How does an antibody grip a patch where positive and negative side chains crowd together beside only a few greasy ones? That was the problem on bacterial integration host factor subunit beta, at a site made of helical surfaces and a short loop. Burying a charge costs water, and the binder has to offer something in return.

The target sequence was: MTSTKRDIVKEVAARTGFDISTIQEIVDTMFETMSHGLAQDRNIEIRNFGIFKVKETESRTARNPKTGETITVPAKRHIHFKPGQEMKNKINKKTKLK

The starting antibody Fv was: VH: EVQLVESGGGLIQPGGSLRLSCVVSGFTFGIYAISWIRQAPGKGLEWVSVIGSPANSKYADSVKGRFTISRDSSQNTLYLQMNSLRAEDTAVYYCARFILYSVAWGQGTLVTVSS VL: DIQMTQSPSPLSASVGDRVTITCQASQDVSDILNWYQQKPGKAPKLLIHDAGFLQAGVPSRFSGSGSGTDFTFTISSLQPEDIATYYCQQYMYYPQTFGGGTKVEIK

I will mark heavy-chain residues H: and light-chain residues L:, numbered sequentially along each chain, and leave target residues unprefixed. Every structure and outcome here was a computed prediction, and none was measured at the bench. Each mutant was compared with the parent sequence, meaning the best design up to that point.

The first mutant combined H:S53T, H:Y101V and L:D50Y. H:S53 had a backbone hydrogen bond with R15, H:Y101 hydrogen-bonded to D7, and L:D50 formed salt bridges with R6 and K10. Predicted affinity decreased sharply. No reliable pose emerged, so the lost salt bridges were only a suspect.

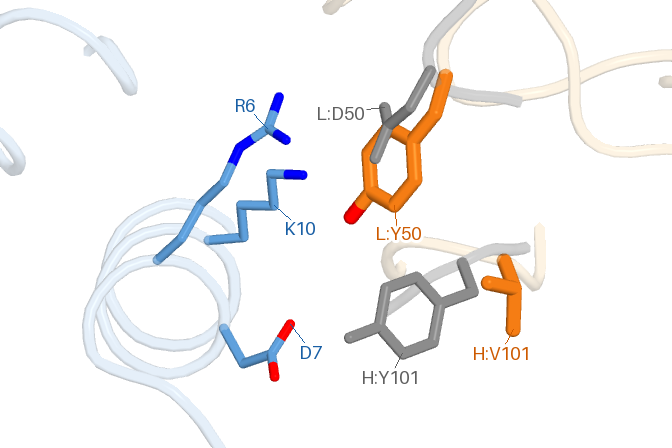
L:D50Y and H:Y101V are shown near R6, D7 and K10, with old side chains in gray, new ones in orange and target residues in blue. Throughout, dashed lines are the polar contacts of just the one model drawn; some don't hold up in repeat predictions, and the text doesn't count them.

Next came H:Y32H, H:S53Y and L:D50F. Besides those R15 and salt-bridge contacts, this involved H:Y32, which hydrogen-bonded to E11 and lay against E11, A14 and R15. The mutant ranked far worse. Again the complex could not be placed with confidence, leaving the blame unassigned.

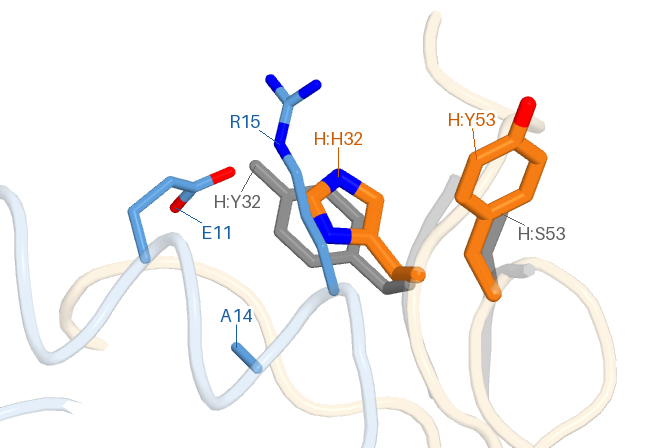
H:Y32H and H:S53Y are shown with E11, A14 and R15.

H:A33D was paired with L:Y93R. The alanine shared a backbone hydrogen bond with A14, and the tyrosine rested on S21. Together they were expected to reduce affinity. Yet the aspartate added a bond to the G17 backbone, and the arginine bonded to S21 and reached D19. Perhaps desolvating the new charges cost more than these contacts repaid.

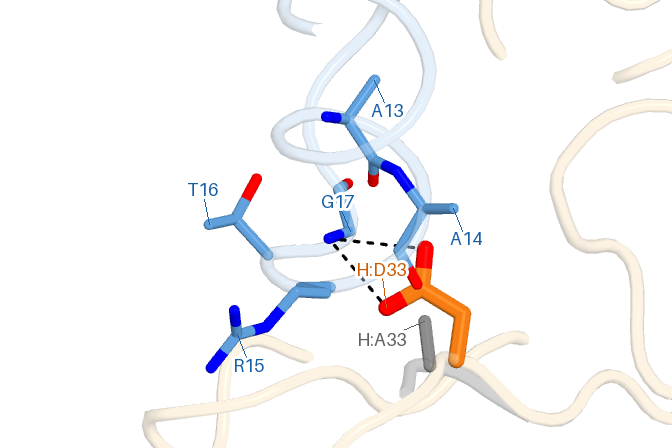
H:A33D appears beside the target stretch from A13 to G17.

L:Y94L replaced a CDR-L3 tyrosine that covered G17, F18 and D19 and had a backbone hydrogen bond to D19. Predicted affinity increased, and this became the parent sequence. The leucine touched only D19, and H:N56 lost its bond to G17, so the contacts did not explain the gain.

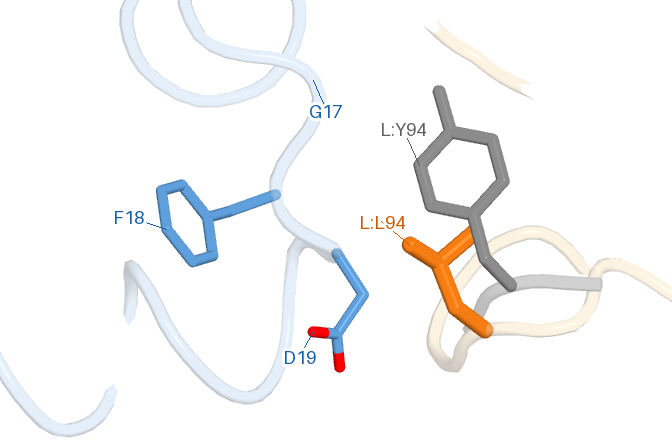
L:Y94L is shown against G17, F18 and D19.

That leucine on D19 then became L:L94N, alongside L:I32Y, where the isoleucine only grazed R6, K10 and I20. The ranking hardly moved, so the parent sequence stayed. The tyrosine packed on all three and bonded to R6, while the asparagine bonded to G17 and D19. L:Y91 let go of K10, which may have offset those additions.

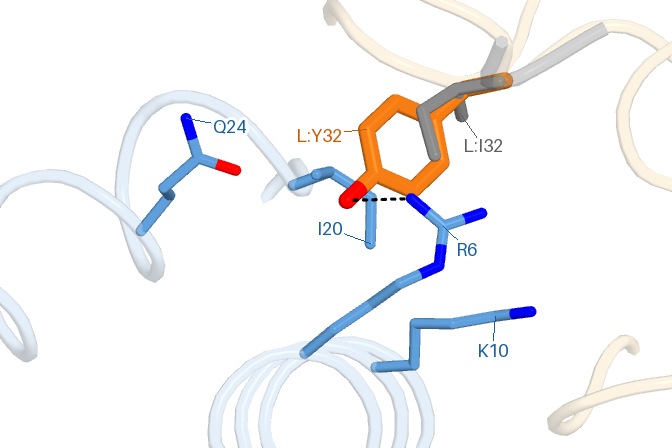
L:I32Y appears with R6, K10, I20 and Q24.

H:K58L changed a lysine that leaned on F18. Predicted affinity was essentially unchanged. Leucine leaned there too, suggesting that the contact needed a hydrocarbon chain more than a charge.

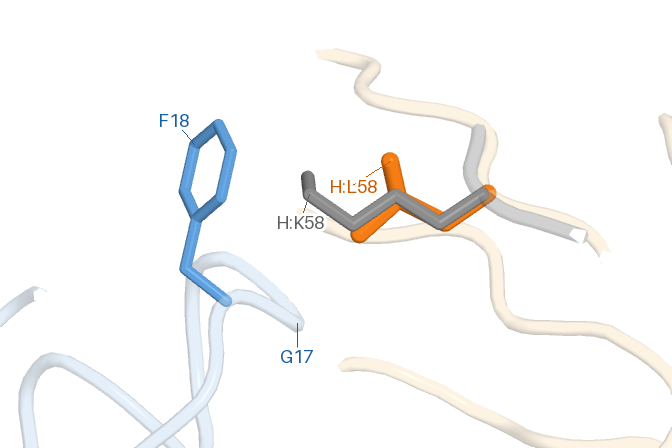
H:K58L is shown near G17 and F18.

L:M92A shortened a methionine that packed on S21 and made backbone hydrogen bonds with I20 and S21. This ranked worse. The backbone bonds survived but the packing vanished, so the side chain probably mattered in its own right.

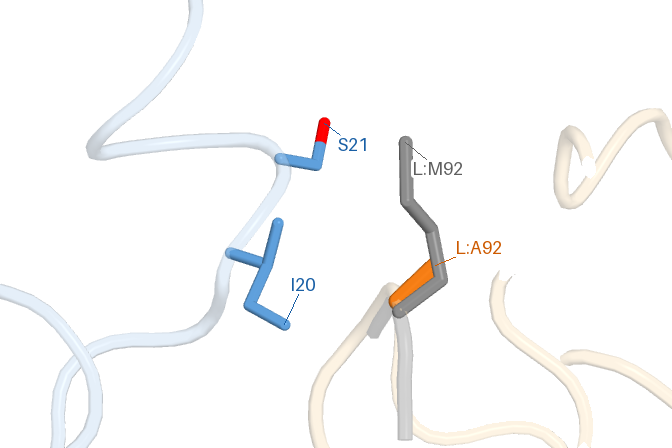
L:M92A appears beside I20 and S21.

H:I31E put an acid where isoleucine had rested against R15. Little effect on affinity was expected. The glutamate barely reached R15 and formed no salt bridge; a nearby opposite charge was apparently not enough.

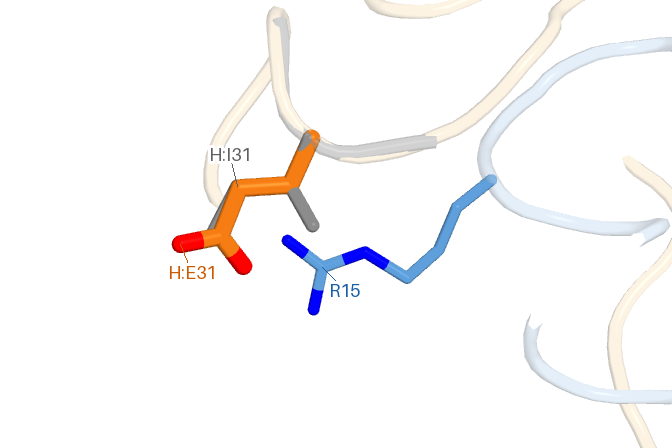
H:I31E is shown with R15.

H:Y32D, H:G52W and H:S53N arrived together. The tyrosine spanned E11, A14 and R15, the glycine skimmed R15 through G17, and the serine held the R15 backbone. Predicted affinity fell steeply, with no trustworthy pose. An acid facing E11 could repel it, and tryptophan might not fit in a glycine's space.

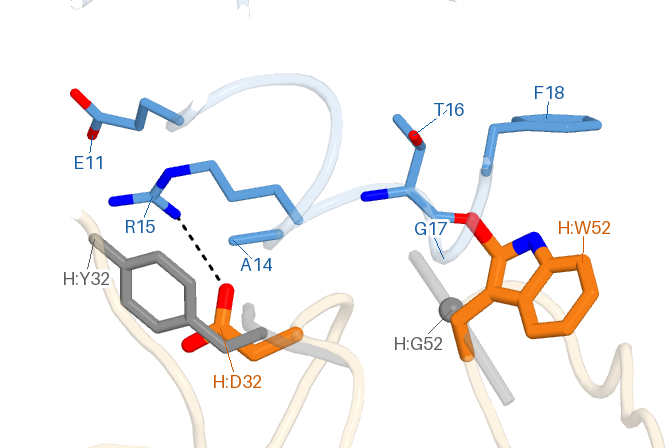
H:Y32D and H:G52W appear with E11 and the stretch from A14 to F18.

Another mutant joined H:I99T, H:L100K and L:M92F. H:I99 lightly touched A14, H:L100 brushed K10 and E11, and L:M92 held I20 and S21 as before. The set was expected to enhance affinity, and all three entered the parent sequence. The threonine remained peripheral, the lysine packed on K10 and made a backbone hydrogen bond to it, and the phenylalanine spread over I20, S21 and Q24. Broader packing plausibly helped, though no single replacement could be credited.

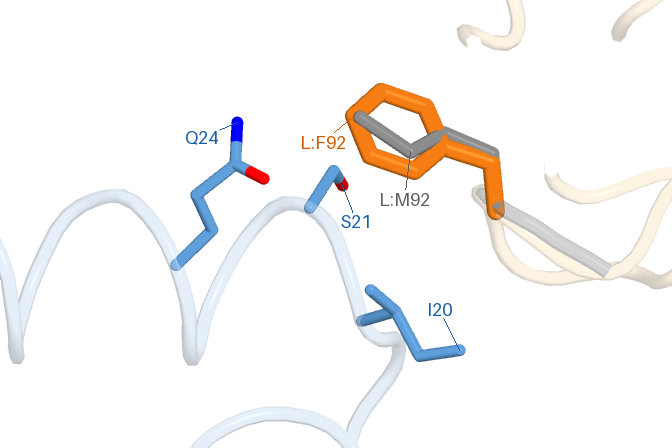
L:M92F is shown against I20, S21 and Q24.

Then came H:S53V, L:D31Y and L:Y93E, at residues that had bonded to the R15 backbone, salt-bridged R6 and packed on S21, respectively. The result ranked far worse. Valine kept the backbone bond, tyrosine offered R6 a hydrogen bond and packing, and glutamate scarcely touched D19 or S21. L:D50 also lost its bridge to R6, and leaving that arginine without either acid was a likely cost.

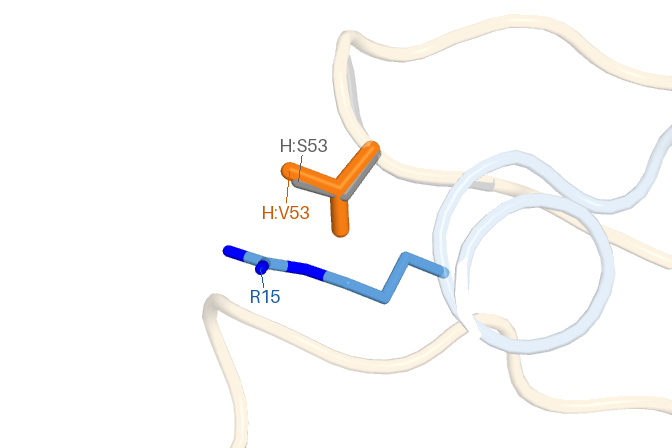
H:S53V appears beside R15.

L:F92P exchanged the ring lying across I20, S21 and Q24 for proline. Predicted affinity decreased. As with alanine, the backbone bonds remained while the packing went, again pointing to a need for side-chain reach.

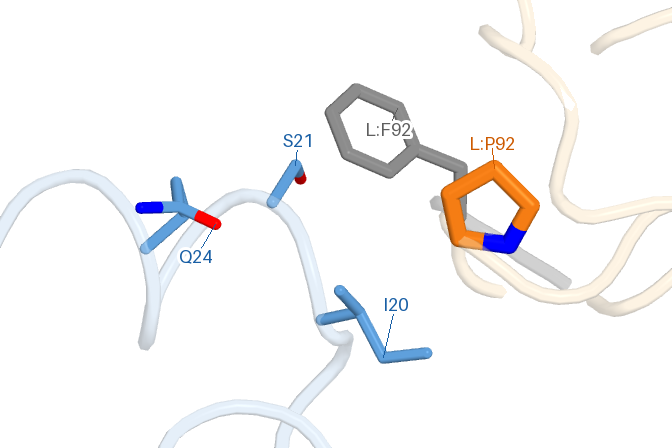
L:F92P is shown with I20, S21 and Q24.

The same phenylalanine became L:F92W, together with H:G52S, at the glycine skimming R15 through G17, and L:I32D, at an isoleucine now packed on K10 and I20. This mutant ranked worse. Tryptophan preserved the ring's contacts, aspartate bridged R6 and K10, and serine bonded to the T16 backbone. But H:A33 and H:S53 lost their backbone bonds with R15, and H:K100 its bond to K10. The serine may have pushed the neighboring backbones apart.

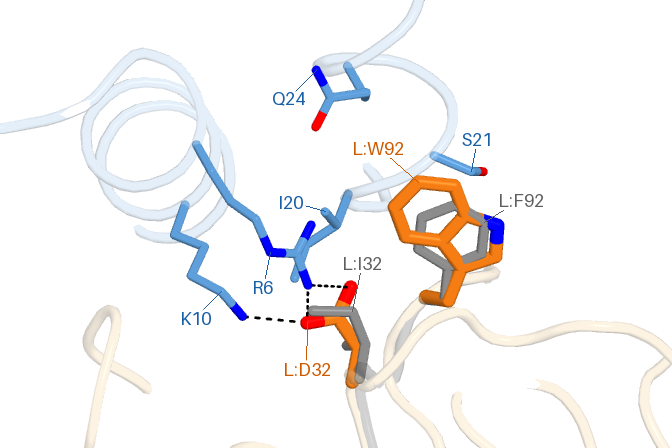
L:F92W and L:I32D appear with R6, K10, I20, S21 and Q24.

H:Y32W, H:G52P and H:N56Y revisited the tyrosine bonded to E11 and that same glycine, plus an asparagine that bonded to the T16 backbone and touched F18. They were expected to reduce affinity. Tryptophan kept the packing without the E11 bond, proline met T16, and the new tyrosine found no stable partner. H:A33 again lost R15. These missing hydrogen bonds probably outweighed a new bridge from H:K100 to E11.

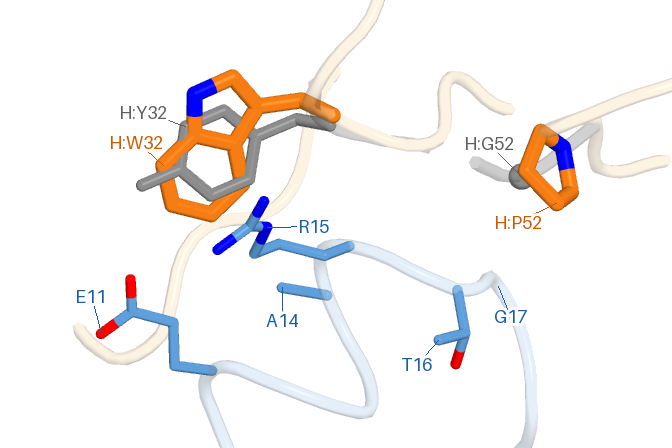
H:Y32W and H:G52P are shown with E11 and the stretch from A14 to G17.

H:Y101N was combined with L:I32Y. By now H:Y101 only brushed D7, while L:I32 packed on K10 and I20. Predicted affinity increased, and both joined the parent sequence. The asparagine bonded to K10, which lost its bond from L:Y91, and H:K100 gained a salt bridge with D7. L:Y32 bonded to R6 and covered R6, K10 and I20. Since L:I32Y had appeared earlier in a neutral pair, the gain may have depended on its company.

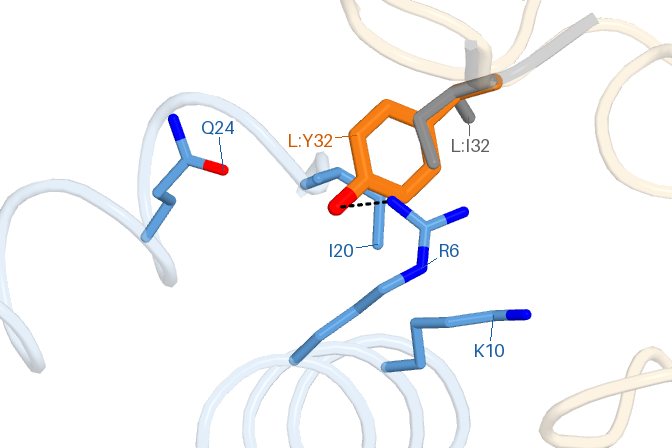
L:I32Y is shown among R6, K10, I20 and Q24.

H:S53T and L:D50G altered the serine on the R15 backbone and the aspartate bridging R6 and K10. The pair ranked worse. Threonine maintained the backbone bond, whereas glycine made no lasting contact and H:K100 lost its bond to K10. The missing carboxylate was the likelier cause.

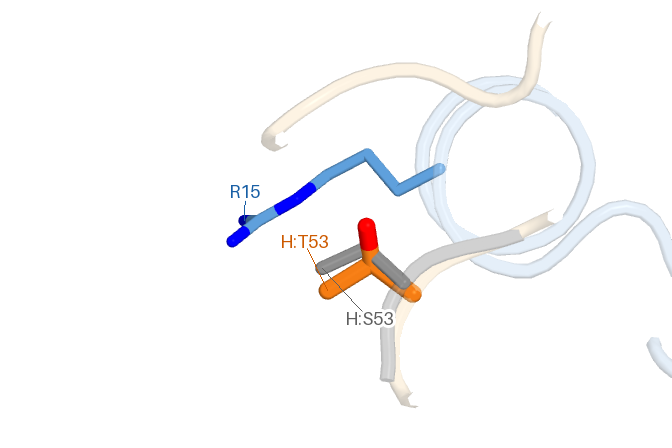
H:S53T appears next to R15.

H:I31E and H:S53Y changed two neighbors of R15, one packing on it and one bonding to its backbone. Predicted affinity stayed about level, and neither was kept. Glutamate again hardly touched R15, while tyrosine preserved the backbone bond. That tolerance suggested that the earlier collapse involving H:S53Y owed more to H:Y32H or L:D50F.

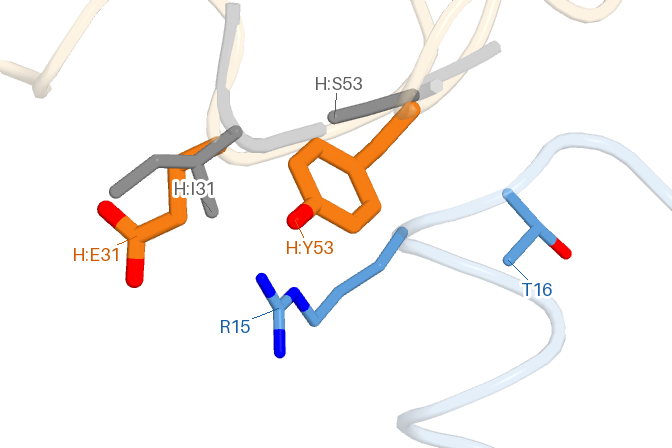
H:S53Y and H:I31E are shown with R15 and T16.

The best design overall carried H:I99T, H:L100K, H:Y101N, L:I32Y, L:M92F and L:Y94L. It ranked far better than the start, with a confidently predicted interface.

Its sequence was: VH: EVQLVESGGGLIQPGGSLRLSCVVSGFTFGIYAISWIRQAPGKGLEWVSVIGSPANSKYADSVKGRFTISRDSSQNTLYLQMNSLRAEDTAVYYCARFTKNSVAWGQGTLVTVSS VL: DIQMTQSPSPLSASVGDRVTITCQASQDVSDYLNWYQQKPGKAPKLLIHDAGFLQAGVPSRFSGSGSGTDFTFTISSLQPEDIATYYCQQYFYLPQTFGGGTKVEIK

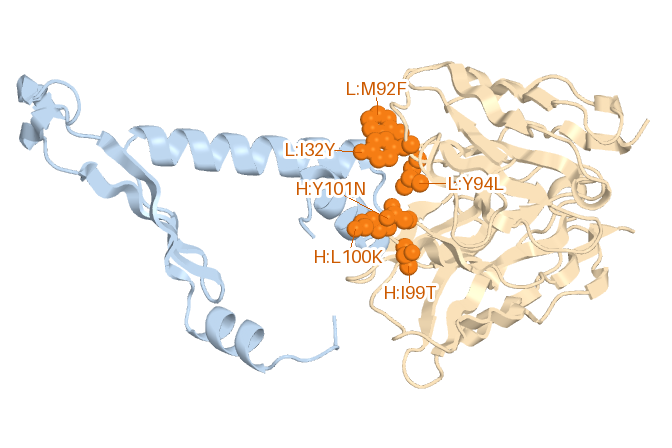
The whole final complex shows the target in pale blue, the binder in pale orange and the side chains that differ from the start as orange spheres.

So what did this target want? The predictions favored acids at L:31 and L:50 facing R6 and, for L:50, K10, and tyrosine at H:32, packing along the helix while bonding to E11. They favored glycine at H:52, probably leaving room for backbone bonds from H:A33 and H:S53 to R15. Every mutant that altered one of those four positions ranked worse, although always with other replacements present.

The predictions also favored a large hydrophobic side chain at L:92 over I20 and S21, and leucine over tyrosine at L:94. As a group, lysine at H:100, asparagine at H:101 and tyrosine at L:32 suited the cluster of R6, D7 and K10, while H:31, H:53 and H:58 tolerated some change. What the predictions argued against was shrinking L:92, crowding H:52, removing the acids, or adding a new charged contact at the price of established backbone bonds.